Mutating a minibinder against a bacterial response regulator receiver protein

The target is a bacterial response regulator receiver protein: MFKITSIIIAEDDADDRLLIEDALNENSIASSNLIFVRDGEELLQILQDNPQNPSIVILDLNMPKKDGRQALKEIKQNNDLKHIPVIVFSTSSSADDIRSSYKNGVNTYFTKPSKYTELVAIIATVKDYWWDKAALV

The starting binder is: HSLTPEEQAAYERGEDLVIDGLILLNEAQYRNELTEADYRKIISLRSQARALVDGFAEYERFEQLYNQLKAFTEEIRSR

Here is the predicted structure of the unmutated complex.
């Protein structure tokens, strides 16, 4: 029944926000479907204010104030929010970050690629798996 | 869902094994140029890992998925 209607991108780096937006637009996801937040506190506020809104979260682990590691934990511990798919998209390739993210319930973890074409490909697969087929997850 | 201590330990070993495979695959993904088809397979495998964890799967199921993760990692590295 519910179709995903928004993607919430938690990313504090302005250049990365623009690249992610461009990759989403190349995958035919309009900017009007995107919500950008700059830290974990803003992320949790948006989600808590709209818990019924079908959404996907793209989450950078390294953010000011409330970092992405803590935000992920709080999302997945909250019965009203834990159903929301969370994709970590981080510069960190550390085994500890990957392990703790999966232990905390992340849906998938990507280390940010160095090439824009790979970013577009990652976004295409996220779109196909969760945006187009959310009821299957 | 209530697990016995023995069941919990087996589940944790299985989860840790699959996460080890996910870490290997992440390194291969980061260090190599991948196609959209490769990324679709990565997401499918990661979603299977989530399903096994959420379903409290038996260790043998985690081991089977780990072998798939390792095989795909080795395929990517061989290109």
């Amino acid at each position: 029944m519910f179709k995903i209607t928004s993607i919430i991108i938690a990313e504090d780096d302005a250049d990365d926000r623009l690249l992610i937006e461009d990759a989403l637009n190349e995958n035919s996801i309009a900017s009007s479907n995107l919500i950008f937040v700059r830290d974990g506190e803003e992320l949790l506020q948006i989600l808590q204010d709209n818990p019924q809104n079908p959404s996907i979260v793209i989450l950078d682990l390294n953010m000011p104030k409330k970092d992405g590691r803590q935000a992920l934990k709080e999302i997945k511990q909250n019965n009203d929010l834990k159903h929301i798919p969370v994709i970590v998209f981080s510069t960190s390739s550390s085994a500890d970050d990957i392990r703790s993210s999966y232990k905390n319930g992340v849906n998938t973890y990507f280390t940010k690629p160095s090439k824009y074409t790979e970013l577009v490909a990652i976004i295409a697969t996220v779109k196909d798996y969760w945006w187009d087929k959310a009821a299957l997850v | 869902h209530s697990l016995t201590p023995e069941e919990q330990a087996a589940y944790e070993r299985g989860e840790d094994l699959v996460i080890d495979g996910l870490i290997l695959l992440n390194e291969a993904q980061y260090r190599n140029e991948l196609t959209e088809a490769d990324y679709r397979k990565i997401i499918s495998l990661r979603s299977q890992a989530r399903a096994l964890v959420d379903g409290f799967a038996e260790y043998e199921r985690f081991e089977q998925l780990y072998n798939q993760l390792k095989a795909f990692t080795e395929e990517i590295r061989s290109r």

Every structure and every effect on binding described here comes from computer prediction, not from laboratory measurement.

Does Glu15Trp/Tyr39Leu improve the starting binder? No, a large regression is predicted. Glu15, on the binder's first helix, forms a salt bridge with target Lys103, which tryptophan only grazes. Tyr39, on the second helix, lies against target Phe110, Ala121, Ile122 and Thr125 and hydrogen-bonds to Glu118, whereas leucine holds no steady contact. The binder also shifts position. Either mutation could be responsible, and the starting design remains the template for the next candidate.

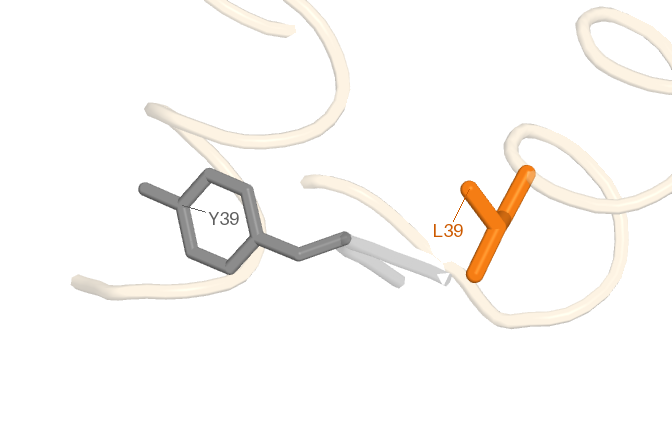
Tyr39Leu, with the old binder laid onto the new pose, old side chain gray and new orange; target residues, blue in the close-ups, are too distant to appear here. Only one of the repeated predictions is pictured each time, with dashes for its possible hydrogen bonds; the text counts only contacts that most of the models share.

Is Glu33Asp likely to gain or lose affinity? It is likely to lose a great deal. From the loop after the first helix, Glu33 makes a salt bridge with target Lys115. Aspartate keeps the charge but is one carbon shorter, and apparently cannot reach. The backbone hydrogen bond from binder Leu34 to target Glu118 disappears too.

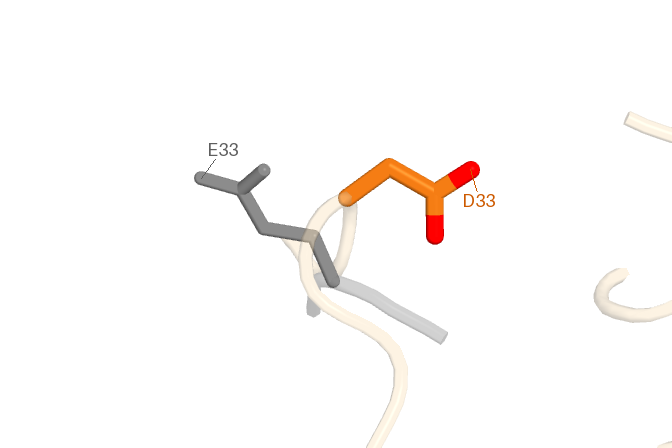
Glu33Asp, with the old binder laid onto the new pose and no target residue near enough to draw.

What's the verdict on Glu15Arg? Favourable: predicted binding improves. Yet a salt bridge with target Lys103 gives way to two neighbouring positive charges, and binder Asp16 loses its bridge to target Arg99. The contacts do not explain the gain. This candidate becomes the template.

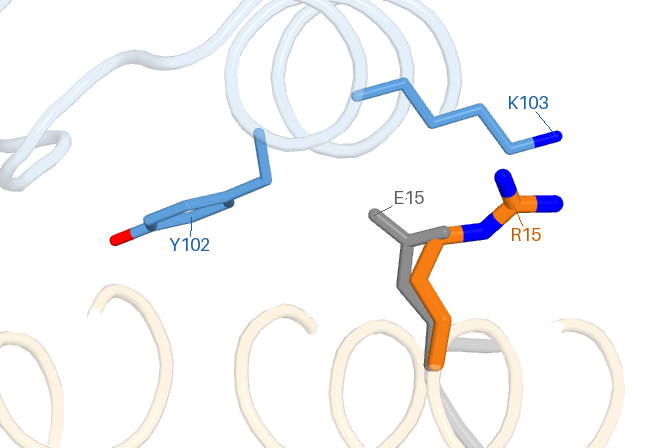
Glu15Arg beside target Tyr102 and Lys103.

Does Asn26Trp lose affinity? Yes, the predicted loss is large. Asn26, on the first helix, rests against target Ile98 and hydrogen-bonds to Thr111. With tryptophan, the binder finds no reliable placement. A bulky double ring is probably a poor substitute where a small polar group fits.

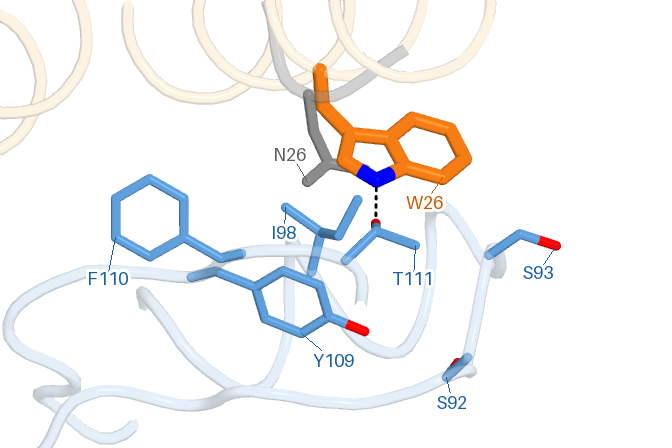
Asn26Trp among target Ser93, Ile98, Phe110 and Thr111.

Would you keep Asp16His or drop it? Drop it; predicted binding suffers badly. In the template, Asp16 on the first helix supplies a salt bridge to target Lys103. Histidine lacks the negative charge, which may be why no convincing complex emerges.

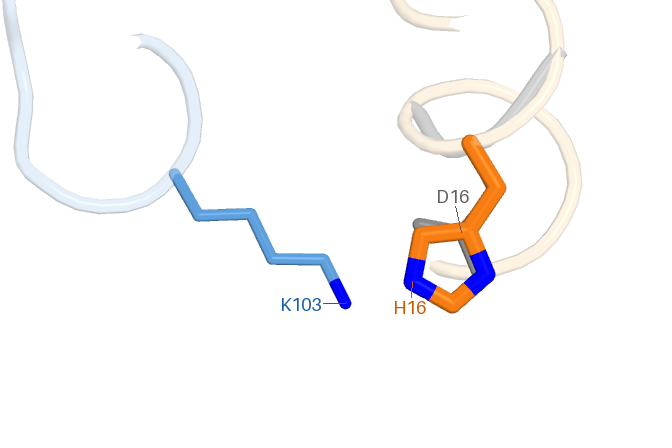
Asp16His, laid onto the template's pose, near target Lys103.

Would Arg50Tyr make the binder better? Probably not; it looks far worse. From the second helix, Arg50 hydrogen-bonds to the backbone of target Tyr102, Gly105 and Val106. Tyrosine merely leans on Gly105 and Asn107. Arginine can donate hydrogen bonds to several backbone carbonyls at once, and a single hydroxyl seems unable to replace it.

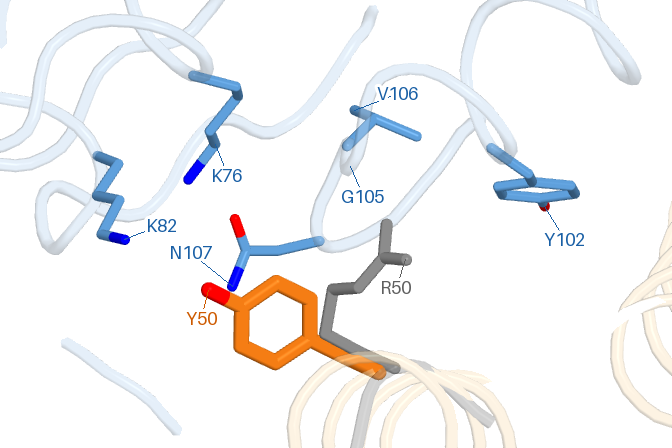
Arg50Tyr with target Tyr102, Gly105, Val106 and Asn107.

Does Ile19Met/Glu36Leu improve binding? No, the prediction is a severe regression. Ile19, on the first helix, nestles against target Arg99 and Tyr102, while Glu36, on the second, only brushes Ala121, Ala124 and Thr125. The candidate has no dependable bound arrangement, and this result alone cannot separate the two mutations.

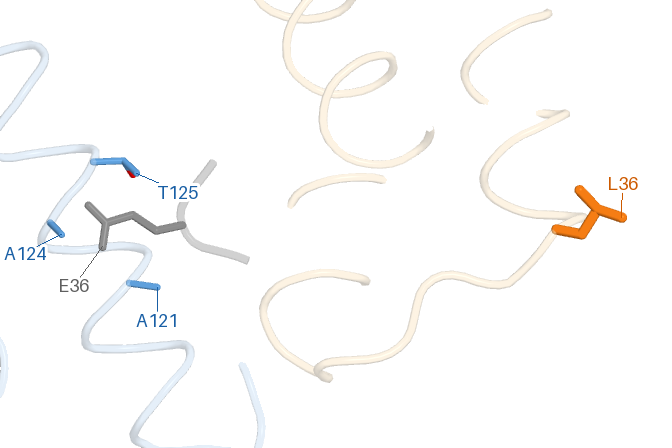
Glu36Leu, laid onto the template's pose, near target Ala121, Ala124 and Thr125.

Is Ile42Leu/Arg46Gln likely to gain or lose affinity? It is likely to gain. Both positions lie on the second helix. Ile42 hardly reaches target Phe110, but leucine settles against it. Arg46 hydrogen-bonds to target Thr108 and the backbone of Tyr109. Glutamine keeps the backbone bond, trades the Thr108 bond for one to Tyr102, and touches all three residues. A closer fit along this target strand may account for the gain, though neither mutation can claim it alone. Both join the template.

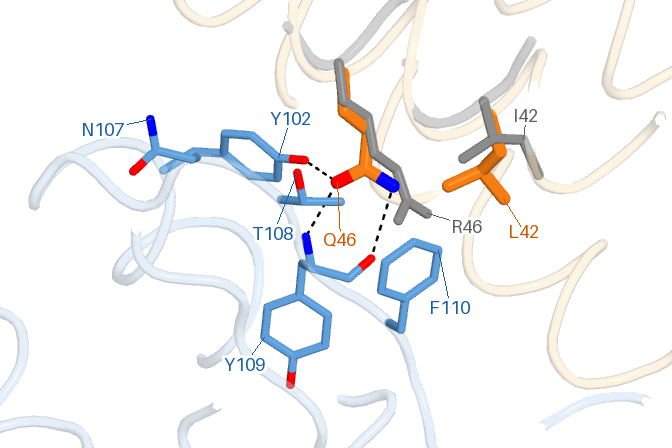
Ile42Leu/Arg46Gln facing target Tyr102, Thr108, Tyr109 and Phe110.

What's the verdict on Ser47Val? Neutral, with predicted binding about the same. Ser47, on the second helix, touches and hydrogen-bonds to target Tyr129. Valine gives up the bond but lies against both Tyr129 and Trp130, perhaps an even exchange. The template keeps serine.

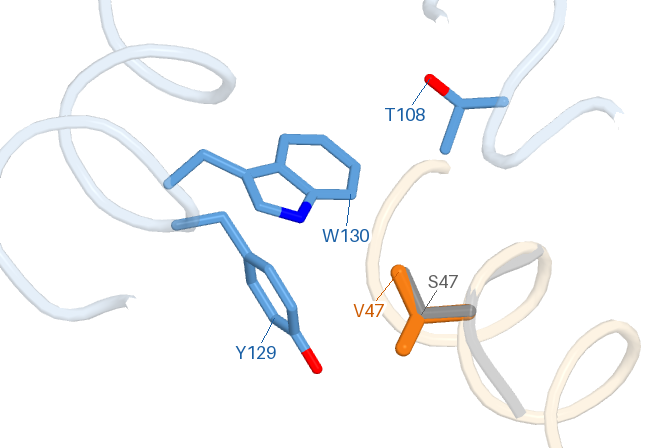
Ser47Val near target Tyr129 and Trp130.

Does Phe72Arg lose affinity? Yes, it is expected to lose a lot. Phe72, on the third helix, has no lasting contact with the target. Arginine reaches target Phe110, but the binder shifts, and its Gln29 and Glu33 lose contacts with target Thr111 and Lys115. Phenylalanine may support the binder's own core, where a charge would be disruptive.

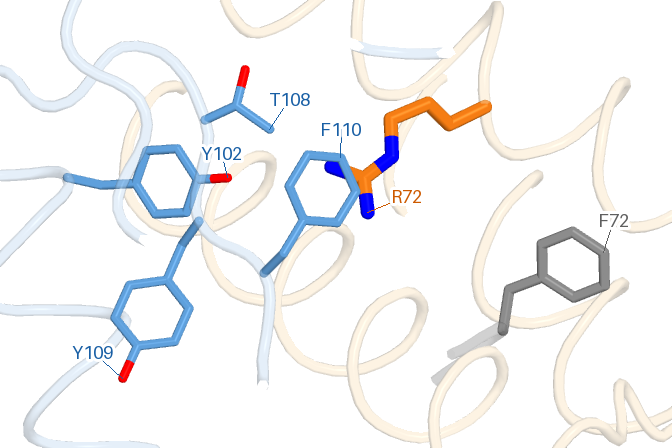
Phe72Arg, with the old binder laid onto the new pose, near target Tyr102, Thr108, Tyr109 and Phe110.

Would you keep Val53Ile or drop it? Keep it; predicted binding improves. Neither side chain at this second-helix position makes steady contact with the target, and elsewhere binder Ile19 loses touch with target Lys103. The extra carbon might improve packing within the binder, but the interface offers no explanation. Ile53 enters the template.

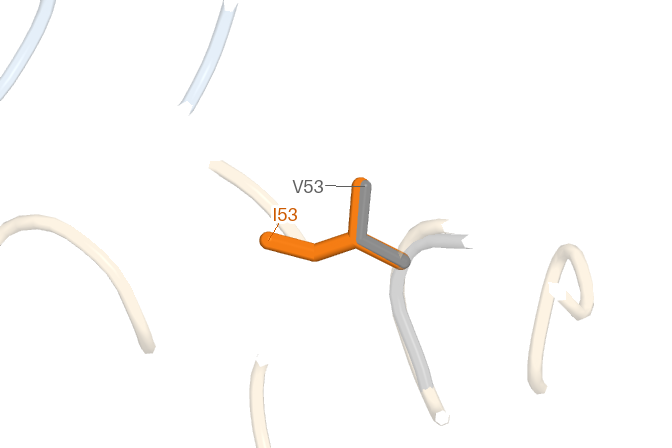
Val53Ile, with no target residue close enough to show.

Would Asp20Asn make the binder better? Probably not; it looks unchanged. Asp20, on the first helix, forms a salt bridge with target Arg99, and asparagine hydrogen-bonds to the same residue. A neutral polar partner appears sufficient, but the template retains aspartate.

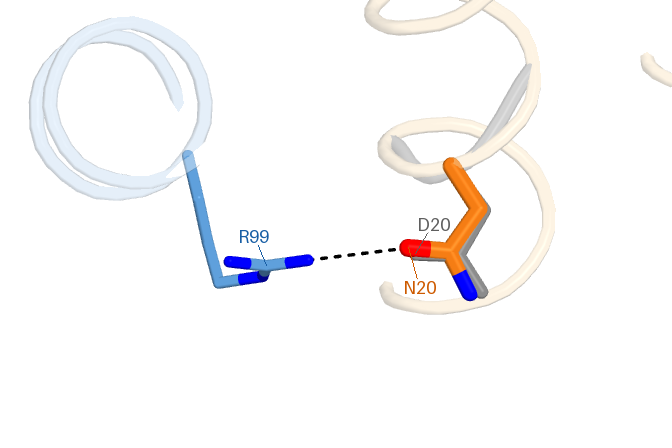
Asp20Asn beside target Arg99.

Does Tyr39Phe improve binding? No, predicted binding is neither better nor worse. Removing the hydroxyl costs the hydrogen bond to target Glu118, and the contact with Phe110 also goes, but the ring still covers Glu118, Ala121, Ile122 and Thr125. Since leucine lost its contacts here in the earlier double mutant, the ring seems to matter more than the hydroxyl. Tyrosine stays.

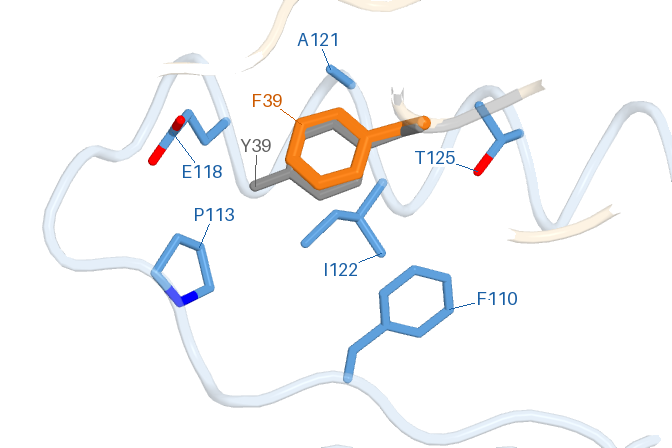
Tyr39Phe among target Phe110, Glu118, Ala121, Ile122 and Thr125.

Is Glu36Leu on its own likely to gain or lose affinity? Likely neither; affinity probably holds. Glu36 now touches target Ala121 and Ala124 and sits near the like charge of Asp128. Leucine removes that charge but touches only Ala121, and it is not adopted. This casts suspicion on Ile19Met in the earlier pair, although the template has changed since then.

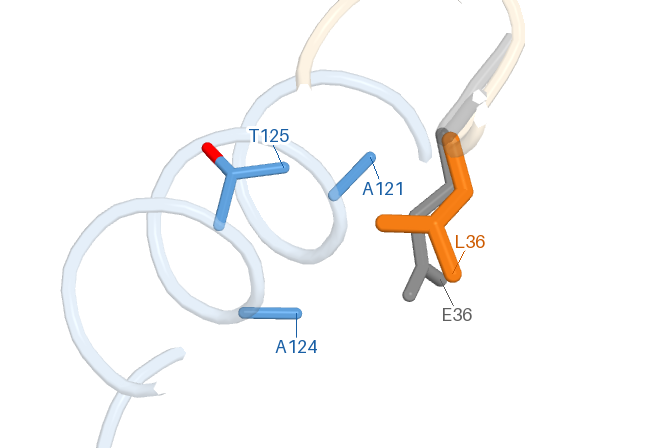
Glu36Leu near target Ala121, Ala124 and Thr125.

What's the verdict on Arg40Gln? Neutral, as predicted binding hardly moves. Arg40, on the second helix, lies against target Thr125 and forms a salt bridge with Asp128. Glutamine keeps only the Thr125 contact. The bridge may contribute little because water competes for both charges. The template is unchanged.

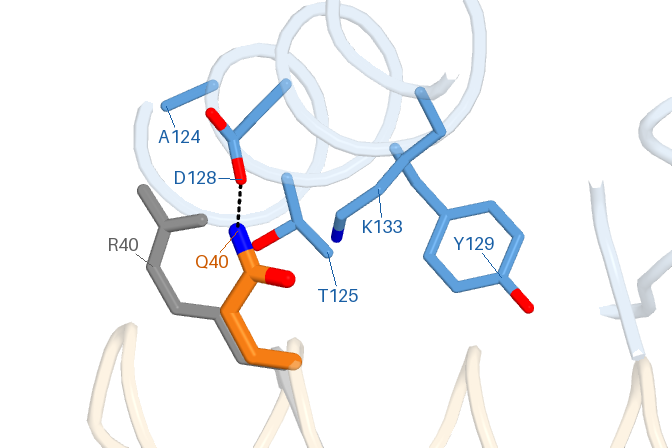
Arg40Gln near target Thr125 and Asp128.

Does Leu22Lys lose affinity? Yes, heavily, according to the prediction. Both side chains touch target Tyr102 from the first helix, but lysine brings a charge to a nonpolar contact. Nearby, binder Asn26 switches its hydrogen bond from target Thr111 to Tyr102, and binder Ile23 leaves target Ala95. The charge probably unsettles this patch, so leucine stays.

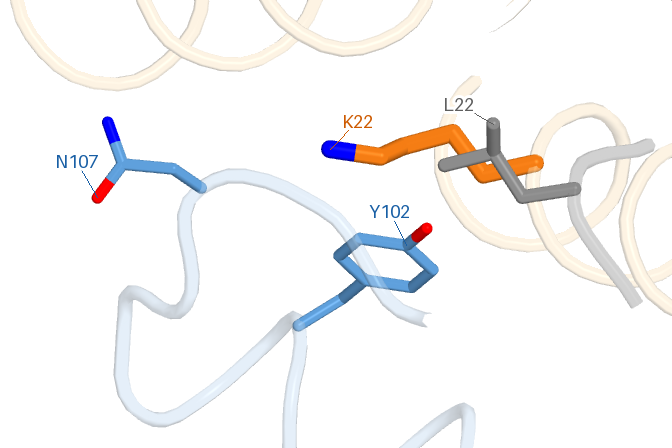
Leu22Lys with target Tyr102 and Asn107.

Would you keep Gln46Met or drop it? Drop it; predicted binding falls sharply. Gln46 hydrogen-bonds to target Tyr102 and the backbone of Tyr109, and rests on Thr108. Methionine is similar in size but holds no steady contact, and binder Ile43 also loses Thr108. Both arginine and glutamine donate hydrogen bonds here, which suggests that the site needs a donor.

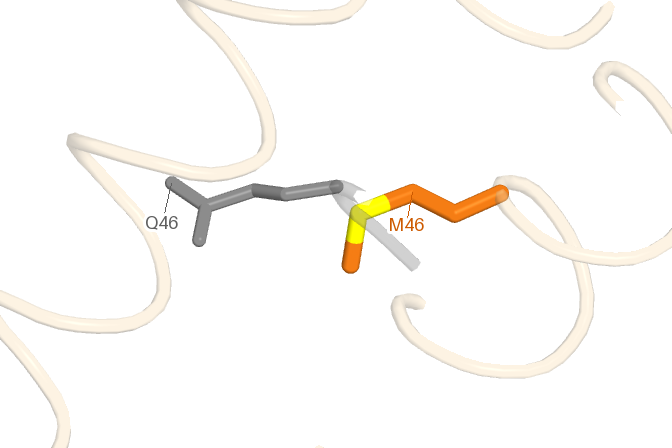
Gln46Met, with the old binder laid onto the new pose and no target residue within drawing range.

The best design overall carries Glu15Arg/Ile42Leu/Arg46Gln/Val53Ile. It is predicted to bind far better than the starting design, through a confidently modelled interface.

Its sequence is: HSLTPEEQAAYERGRDLVIDGLILLNEAQYRNELTEADYRKLISLQSQARALIDGFAEYERFEQLYNQLKAFTEEIRSR

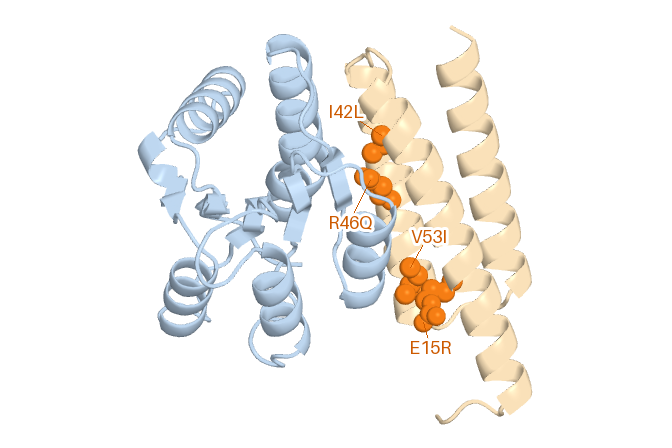
The final complex, with the target pale blue, the binder pale orange and the mutated side chains as orange spheres.

So what does this target want from a binder? The predictions favor two helices presenting nonpolar side chains. On the first, Ile19, Leu22 and Ile23 cover the target helix bearing Ala95, Ile98, Arg99 and Tyr102. On the second, an aromatic ring at 39, together with Leu42 and Ile43, covers target Phe110 and the helix running from Glu118 to Tyr129.

They also favor well-placed polar groups: a small hydrogen-bonding residue at binder position 26 for target Thr111, a full-length glutamate at 33 for Lys115, a donor such as glutamine at 46 for Tyr102 and the Tyr109 backbone, and arginine at 50 for the backbone around Gly105. Asp16 is worth retaining, although its salt bridge is absent from the final model. Arg15 and Ile53 are favored for reasons the contacts leave open, while binder positions 20, 36, 40 and 47 tolerate the mutations tried.

The predictions argue against great bulk at 26, a shorter acid at 33, a positive charge at 22 or 72, and the loss of hydrogen bonds at 46 or 50. With less certainty, they also discourage methionine at 19 and leucine at 39.